# Substitutions in a nanobody modeled against NAD(P)H-dependent oxidoreductase subunit E

The target is NAD(P)H-dependent oxidoreductase subunit E from Eubacteriales Family XIII. Incertae Sedis.

Target sequence: MDLKSENMKTINDILYQHAPEQRHSLAILQEVQKEFGYISPNNLLAISTYLKVPVSEIFSIATFYKALSLEKKGRFIIKVCDGTACHIRGSVNVLEEIKRALQIKENETTPDGLFSIEVVNCVGSCAMAPVLICNDEYYGNVKTGQAEKMIQSVRKEADANA

Starting nanobody, numbered sequentially rather than by an antibody scheme: EVQLLESGGGEVQPGGSLRLSCAASGFTFSSYRMSWYRQAPGKQREWVSVIFSSGYTMYAESVKGRFTISRDNAKNTLYLQMSSLRAEDTAVYYCARRDLSRRGILYPSWGQGTLVTVKP

A model of the two together, with the target as the first chain:
């Protein structure tokens, strides 16, 4: 089964599965997180309106629970190791390549919502530095130009399967 | 249903060669990156190599220069040519498809694995 055949839920599809009662706030937020990847301002307002709960209270729940995020993350999170050993072996050059290719900074997400960049501490693989991680897949021994080629290939696959 | 079937494993002497194959069905093979992983007894499964739909390849340092990943999109088949095999290459080798979840959560599909044993 490919991702193009999945039916996408709307916010109303989630809301109308629950009675409009405050006790369902967390369950609804969890389903929104699962379906949309984060809790957008528009969806916060929709939940508030449907449950007749102040938006500030829904916001408080969303910020309290670690599994809920008010910030949109990219579909592909590219992690670059920035430990001292990785830094010496060229992780700075790889990070700059990724920033240039994606035209964003650390902890930012591309405008199309596809990529985010994170810098992480050493992951125990400094002998294989520089190391990239793309959604749990490790790529060691990354040479100049390989990060950009990886990004281009991931983007092509995302477009073909969108 | 996604199906991945590895073959080509066996016993080999150090310095020998093997070619692993992975027959794929149930999805549009040419549109997905495909990977090889391996798992030695008592160790975590580790990444070996990837080939993207673009044809771009990347390798773990431990196998670079000795292993070559390739694909035949007409035959829906992924390959791993292994040369200069060493005792530490002994493992069960797995073919994997990496799903592209819209939420960024990857749920790889695995084959059943094929055993490669390099005799000491």
């Amino acid at each position: 089964m490919d991702l193009k055949s999945e039916n996408m839920k709307t916010i109303n599809d989630i809301l109308y599965q629950h009675a409009p009662e405050q006790r369902h706030s967390l369950a609804i937020l969890q389903e929104v997180q699962k379906e949309f990847g984060y809790i957008s301002p528009n969806n916060l307002l929709a939940i508030s309106t449907y449950l007749k709960v102040p938006v500030s209270e829904i916001f408080s729940i969303a910020t309290f629970y670690k599994a809920l995020s008010l910030e949109k993350k990219g579909r592909f999170i590219i992690k670059v190791c920035d430990g001292t050993a990785c830094h010496i072996r060229g992780s700075v050059n790889v990070l700059e390549e990724i920033k240039r290719a994606l035209q964003i900074k650390e902890n930012e997400t591309t405008p199309d919502g596809l990529f985010s960049i994170e810098v992480v501490n050493c992951v125990g693989s400094c002998a294989m530095a520089p190391v990239l991680i793309c959604n749990d897949e490790y790529y060691g021994n990354v040479k100049t130009g390989q990060a950009e080629k990886m990004i281009q290939s991931v983007r092509k696959e995302a477009d073909a399967n969108a | 249903e996604v199906q991945l079937l590895e073959s080509g494993g066996g016993e080999v002497q150090p310095g020998g060669s093997l070619r692993l194959s992975c027959a794929a069905s149930g999805f549009t093979f040419s549109s997905y990156r495909m990977s090889w992983y391996r798992q030695a007894p008592g160790k975590q499964r580790e990444w070996v190599s990837v080939i993207f739909s673009s044809g771009y390849t990347m390798y773990a340092e431990s196998v670079k220069g000795r292993f070559t990943i390739s694909r035949d999109n007409a035959k829906n088949t992924l390959y791993l040519q292994m040369s200069s095999l060493r005792a530490e290459d002994t493992a069960v080798y797995y073919c994997a498809r990496r799903d592209l979840s819209r939420r960024g959560i990857l749920y790889p599909s695995w084959g059943q694995g094929t055993l490669v044993t390099v005799k000491p």

All structures and binding outcomes here are predictions from a modeled interface, not measurements.

## The framework face and surrounding loops

The first candidate combines Ser35 to Tyr in CDR1 with Phe52 to Leu in CDR2. In the starting design, the initial reference, Ser35 hydrogen bonds to target Glu137, and Phe52 rests on target Met150, Ser153 and Val154. The pair is predicted to impair binding severely, and no reliable pose emerges. Crowding at 35 or reduced packing at 52 could be responsible.

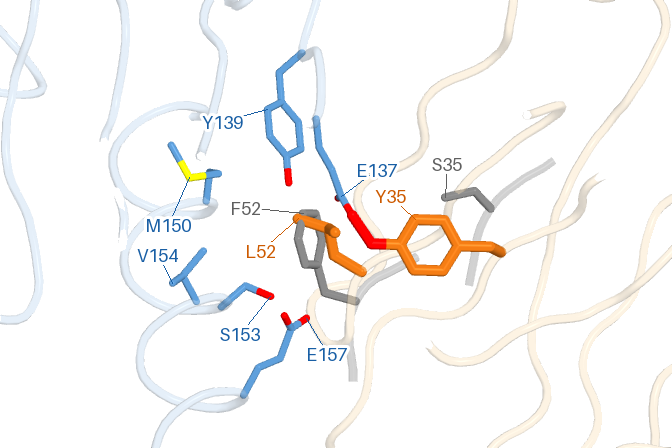
Phe52 to Leu and Ser35 to Tyr near target Glu137, Met150 and Val154, with old side chains gray, new ones orange and target residues blue. In every panel, a dashed line is a polar contact in that particular model; the text counts only contacts that most of the models share.

Candidate 2 makes the substitutions Ser54 to Asp in CDR2 and Ile105 to Gly in CDR3. Ser54 hydrogen bonds to target Ser153, while Ile105 has no lasting contact. Predicted affinity increases, and both substitutions enter the reference. Asp54 keeps the hydrogen bond and adds a salt bridge to target Lys156, although binder Tyr56 loses its bond to target Gln146. The charge pair is a plausible cause, but Gly105, also without steady contact, could act through loop shape.

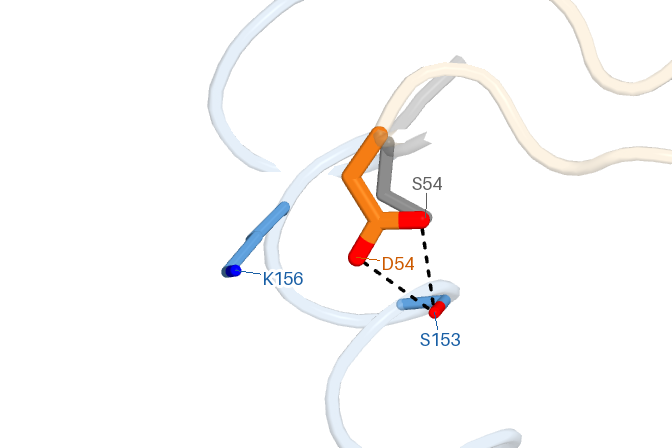
Ser54 to Asp beside target Ser153 and Lys156.

In candidate 3, Leu100 to Ile alters a CDR3 residue lying against target Phe76, Glu157 and Asn161. Predicted binding is essentially unchanged, so leucine stays. Isoleucine keeps these neighbors and adds a backbone hydrogen bond to target Arg75, suggesting that a similarly sized aliphatic group serves about equally well.

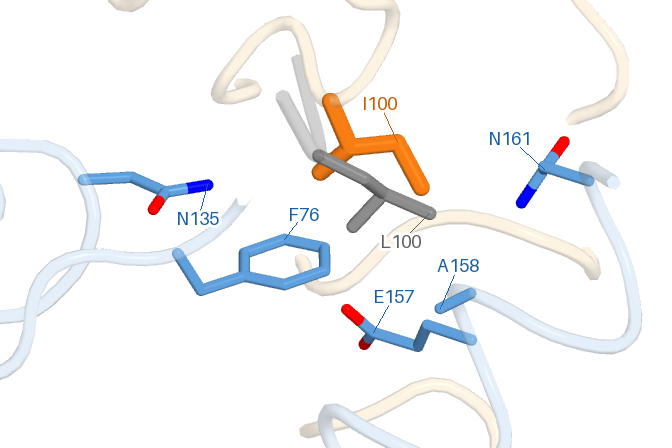
Leu100 to Ile near target Phe76, Glu157 and Asn161.

Candidate 4 carries Arg98 to Asn, replacing a CDR3 side chain that forms a salt bridge with target Glu137. It comes out behind in the prediction. Asn98 still touches the glutamate but cannot pair with its charge, which probably explains the loss.

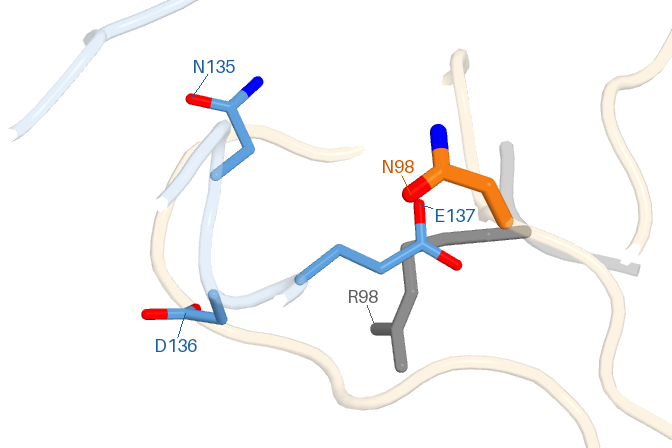
Arg98 to Asn beside target Asn135, Asp136 and Glu137.

Arg33 to Val in CDR1 and Phe52 to His come together in candidate 5. In the reference, Arg33 hydrogen bonds to target Tyr139, and Phe52 covers target Tyr139, Met150, Ser153 and Val154. The predicted loss is large, with no dependable placement of the nanobody. Valine lacks arginine's polar reach, and histidine may suit the largely nonpolar patch poorly, but the effects cannot be separated.

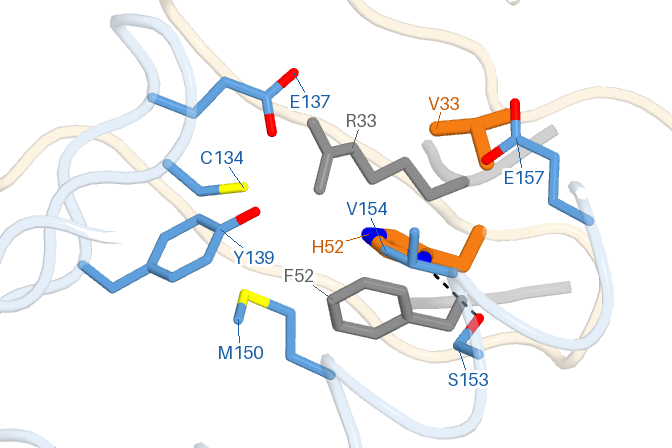
Phe52 to His and Arg33 to Val near target Tyr139, Met150, Val154 and Glu157.

Candidate 6 changes only Ser35 to Arg, removing the hydroxyl that bonds to target Glu137. Predicted affinity decreases sharply, and the model finds no convincing complex. Although arginine complements glutamate in charge, this position probably lacks room for it, a reading that also fits the earlier tyrosine.

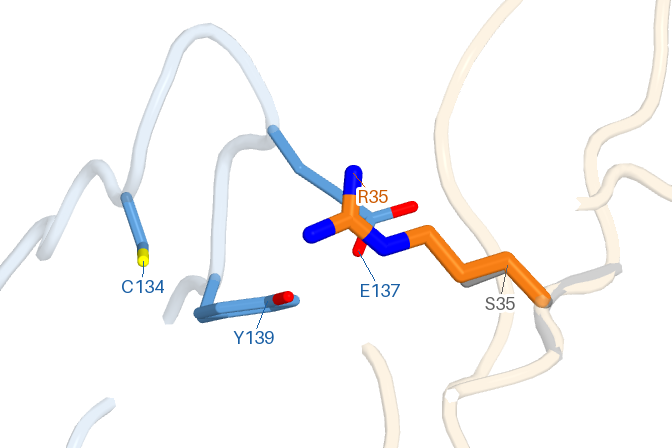
Ser35 to Arg laid onto the reference pose, near target Cys134, Glu137 and Tyr139.

## The target's terminal helix and its surroundings

Candidate 7 introduces Ser31 to Thr in CDR1, where the serine backbone hydrogen bonds to target Asn161. The substitution is predicted to improve binding and is carried forward. Thr31 retains that bond, adds another to the same asparagine and meets target Ala160. Its extra methyl group likely improves the fit at the helix end while preserving a hydroxyl.

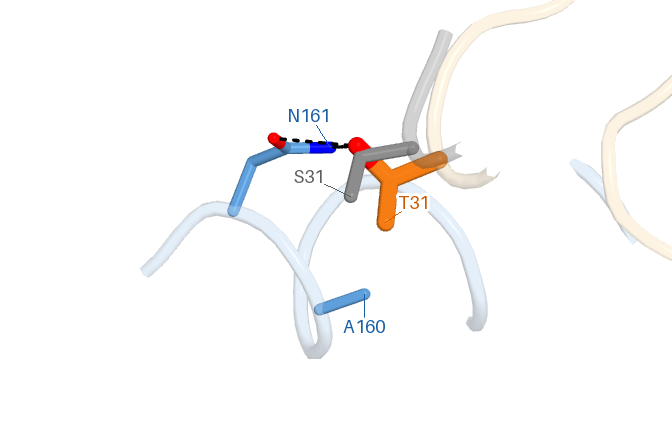
Ser31 to Thr beside target Ala160 and Asn161.

Candidate 8 pairs Tyr32 to Asn in CDR1 with Met58 to Val in CDR2. Tyr32 leans on target Asn161, and Met58 on target Tyr139 and Gln146. The pair falls far behind in the prediction and yields no trustworthy pose. Both replacements are shorter, so lost packing at either site is a possible cause.

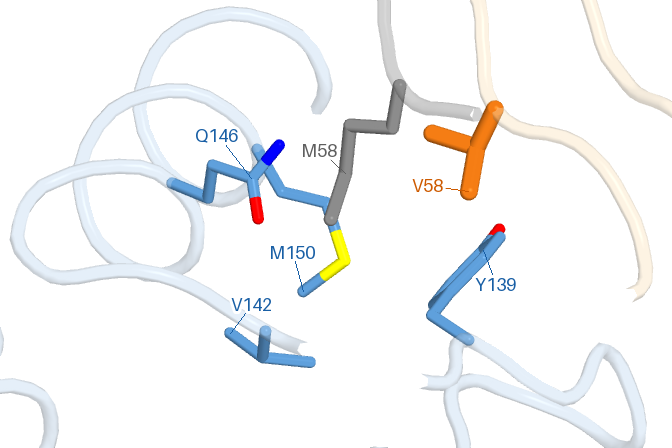
Met58 to Val near target Tyr139, Gln146 and Met150.

In candidate 9, Phe52 to Tyr accompanies Arg102 to Glu in CDR3. Phe52 contacts target Tyr139, Met150, Ser153 and Val154, whereas Arg102 has no stable partner. The result is a predicted gain, and this candidate becomes the reference. In a shifted pose, Tyr52 keeps the helix contacts but leaves target Tyr139, and Glu102 meets target Lys72. Binder Arg33 now reaches target Phe76, and framework Tyr37 bonds to target Asp136. An acid may suit the lysine's surroundings, but neither substitution can be credited alone.

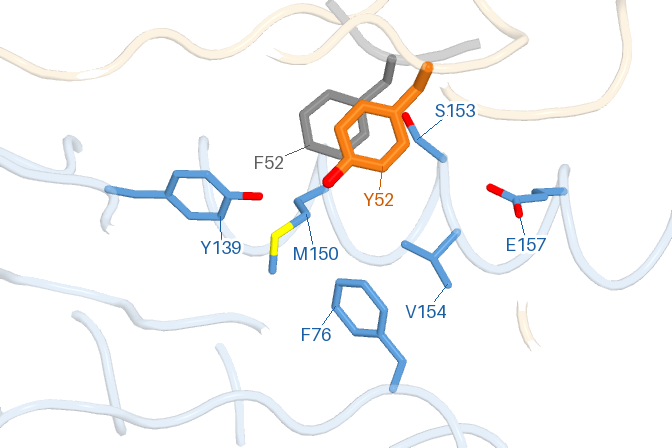
Phe52 to Tyr among target Tyr139, Met150, Ser153 and Val154.

## CDR3 between the target's strand and helix

Candidate 10 combines Tyr32 to Arg with Leu100 to Tyr. Tyr32 touches target Asn161, and Leu100 now nestles among target Phe76, Leu114, Val154, Glu157 and Ala158. A large predicted loss follows. Arg32 hydrogen bonds to target Asn161, and Tyr100 to target Arg75 and Glu157. However, Tyr100 misses target Leu114 and Val154, and binder Arg33 loses its salt bridge to target Glu157. The added bonds apparently do not repay these losses.

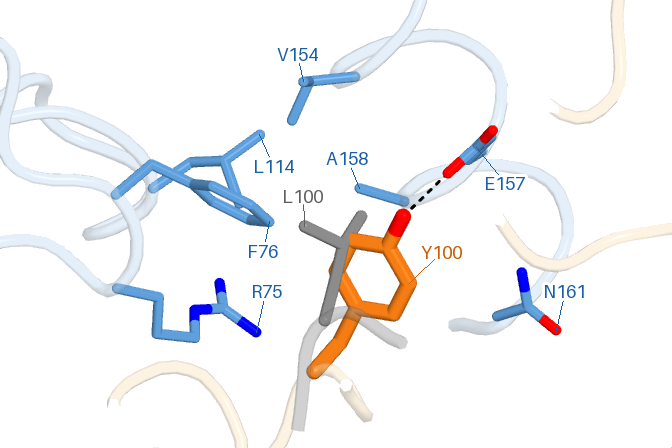
Leu100 to Tyr among target Phe76, Leu114, Val154 and Glu157.

Leu100 to Glu and Glu102 to Val make up candidate 11, altering both the residue in that mostly nonpolar pocket and the contact with target Lys72. Predicted affinity decreases steeply. Glu100 gives up the pocket contacts, touches target Arg75 and lies near target Glu157, while Val102 only grazes target Lys4. Lost packing and repulsion between the acids probably contribute.

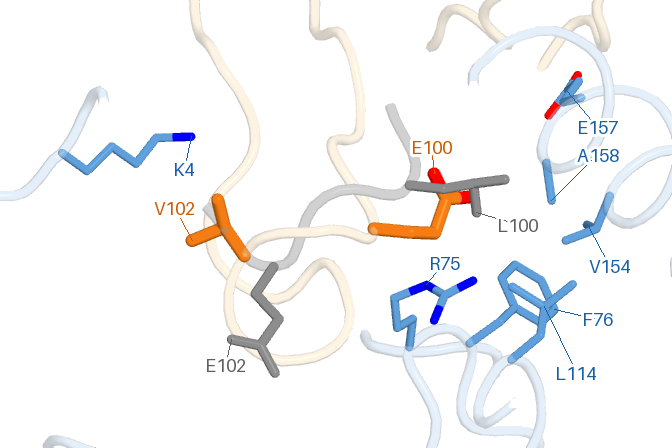
Leu100 to Glu and Glu102 to Val with target Lys4, Arg75, Phe76 and Glu157.

Candidate 12 joins Tyr52 to Phe, on the target helix around Met150 and Val154, with Leu100 to His in the pocket beside target Phe76. It is predicted to impair binding greatly. The pose shifts, Phe52 regains target Tyr139, and binder Tyr37 loses target Asp136. His100 trades the nonpolar contacts for hydrogen bonds to target Arg75, Glu157 and Asn161. That exchange seems unfavorable, though the reversion at 52 may share the cost.

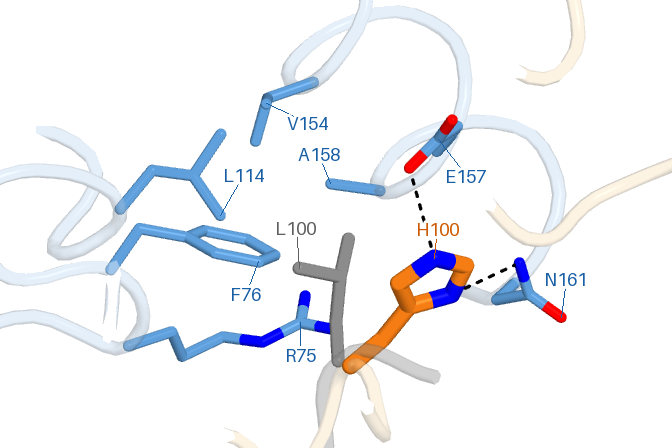
Leu100 to His near target Arg75, Phe76, Glu157 and Asn161.

## CDR1 and CDR2 along the helix

Candidate 13 carries Asp54 to Gln and Met58 to Phe. Asp54 engages target Ser153 and Lys156, and Met58 lies against target Tyr139 and Met150. The prediction is about level, and the reference is retained. Gln54 touches the same residues without the salt bridge, while Phe58 keeps methionine's partners and adds target Gln146. Extra packing, including binder Val50 and Tyr52 against target Tyr139, may offset the missing charge pair.

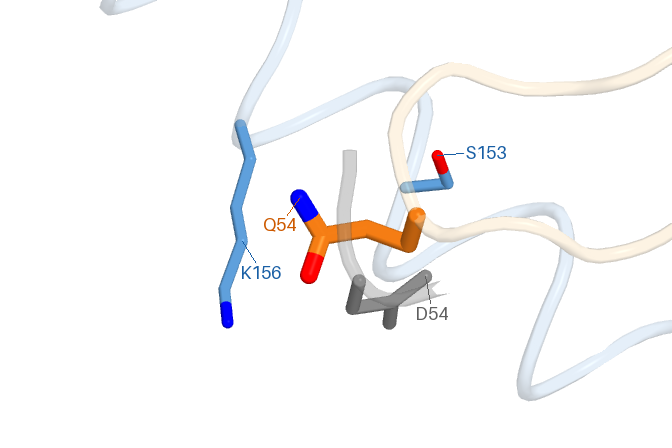
Asp54 to Gln beside target Ser153 and Lys156.

In candidate 14, Tyr52 to Thr replaces the ring spanning target Met150, Ser153 and Val154. This comes out behind in the prediction. The pose moves, Thr52 reaches only target Ser153, and binder Asp54 loses its hydrogen bond to that serine. Threonine is probably too small to cover this helix face.

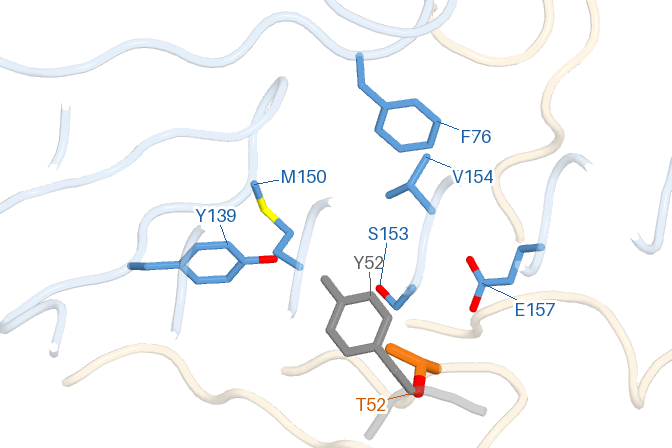
Tyr52 to Thr near target Met150, Ser153 and Val154.

Arg33 to Gln is the sole substitution in candidate 15. The arginine lies against target Phe76 and holds target Glu157 through both a backbone hydrogen bond and a salt bridge. Predicted affinity decreases markedly. Gln33 preserves the backbone bond but loses the salt bridge and the phenylalanine contact, and binder Asp54 separates from target Lys156. Arginine's charge and length thus appear to support neighboring contacts as well as its own.

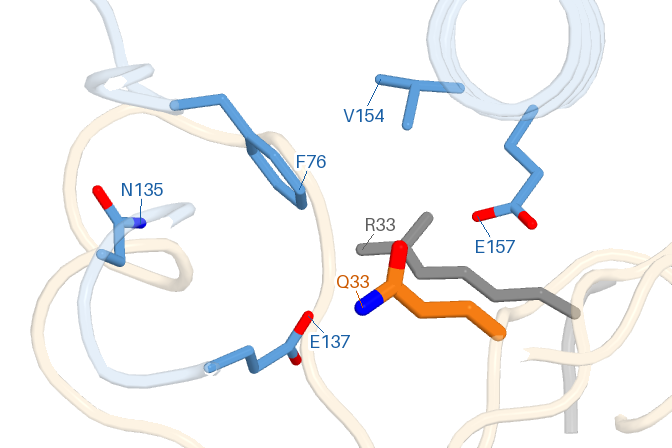
Arg33 to Gln near target Phe76, Glu137 and Glu157.

## The pocket and its charged rim

Candidate 16 couples Leu100 to Tyr with Arg103 to Ser, both in CDR3. Leu100 occupies the pocket, while Arg103 only brushes target Met8. The outcome is a predicted loss. Ser103 has no steady partner, and Tyr100 bonds to target Arg75 and Glu157 but misses target Leu114. As in candidate 10, binder Arg33 loses its salt bridge to target Glu157, suggesting that tyrosine competes for this acid.

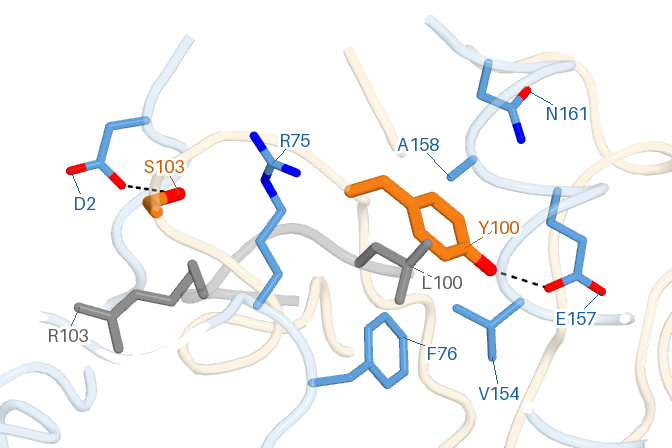
Leu100 to Tyr and Arg103 to Ser with target Arg75, Phe76, Val154 and Glu157.

Candidate 17 applies Asp54 to Ser and Glu102 to Arg, restoring starting residues where the acids meet target Lys156 and Lys72, respectively. It comes out far behind in the prediction. Ser54 bonds to target Ser153 without a salt bridge, and Arg102 contacts target Arg75 in place of the lysine. Acids plausibly suit these basic surroundings better, although their separate contributions are unresolved.

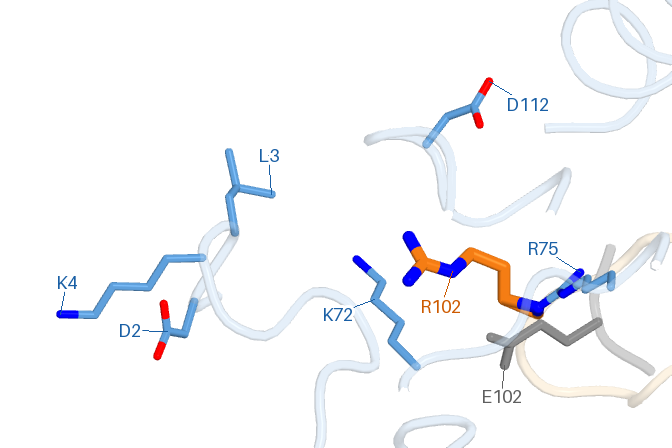
Glu102 to Arg near target Lys4, Lys72 and Arg75.

Candidate 18 combines Arg33 to Phe with Leu100 to Gln. Both original residues touch target Phe76 and Glu157, the arginine pairing with the acid. The pair is predicted to impair binding heavily, leaving no credible pose from which to read contacts. Removing the positive charge and placing an amide in the nonpolar pocket may both contribute.

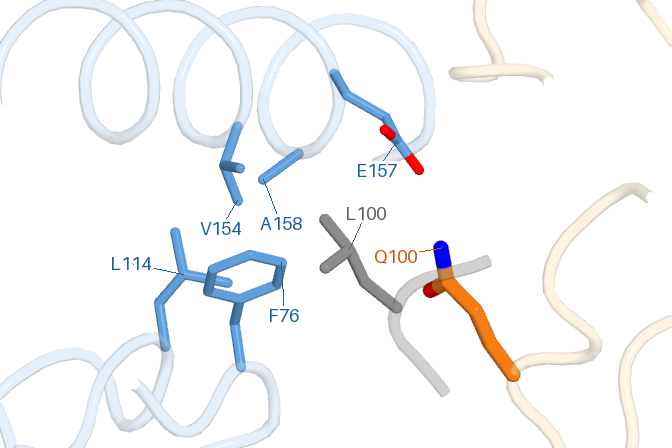
Leu100 to Gln laid onto the reference pose, among target Phe76, Leu114, Val154 and Glu157.

## The interface as a whole

The best design overall is candidate 9, which carries Ser31 to Thr, Phe52 to Tyr, Ser54 to Asp, Arg102 to Glu and Ile105 to Gly. Its predicted binding is far better than that of the starting nanobody, and its interface is modeled with confidence.

Final sequence: EVQLLESGGGEVQPGGSLRLSCAASGFTFSTYRMSWYRQAPGKQREWVSVIYSDGYTMYAESVKGRFTISRDNAKNTLYLQMSSLRAEDTAVYYCARRDLSERGGLYPSWGQGTLVTVKP

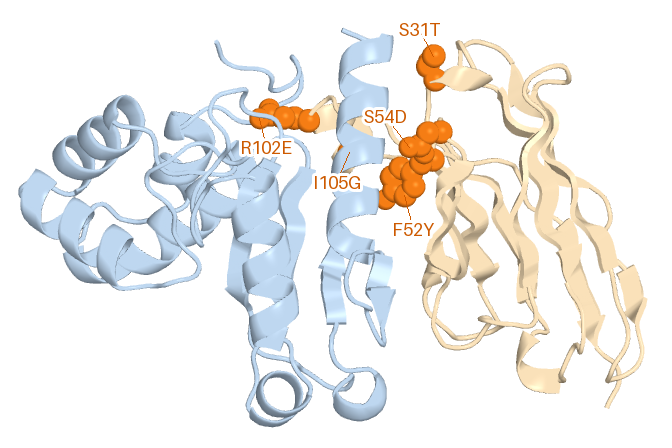
The final complex, with the target pale blue, the binder pale orange and side chains that differ from the start as orange spheres.

The predictions favor nonpolar packing bordered by complementary charges. Binder position 100 suits an aliphatic side chain against target Phe76, Leu114 and Val154: leucine, with isoleucine comparable in an earlier reference. Position 52 favors tyrosine or phenylalanine over the target helix, with tyrosine in the best combination. Single substitutions support arginine at 33 facing target Glu157, arginine at 98 facing target Asp136 and Glu137, and threonine at 31 beside target Asn161.

Evidence from paired substitutions is less direct. It favors acids at binder positions 54 and 102, near target Lys156 and Lys72, and a sizable hydrophobic residue at 58, although Gln54 together with Phe58 does about as well.

The predictions argue against bulky residues at binder position 35, a small residue at 52, neutral replacements for the arginines at 33 and 98, and polar or charged groups at 100, even when these offer new hydrogen bonds.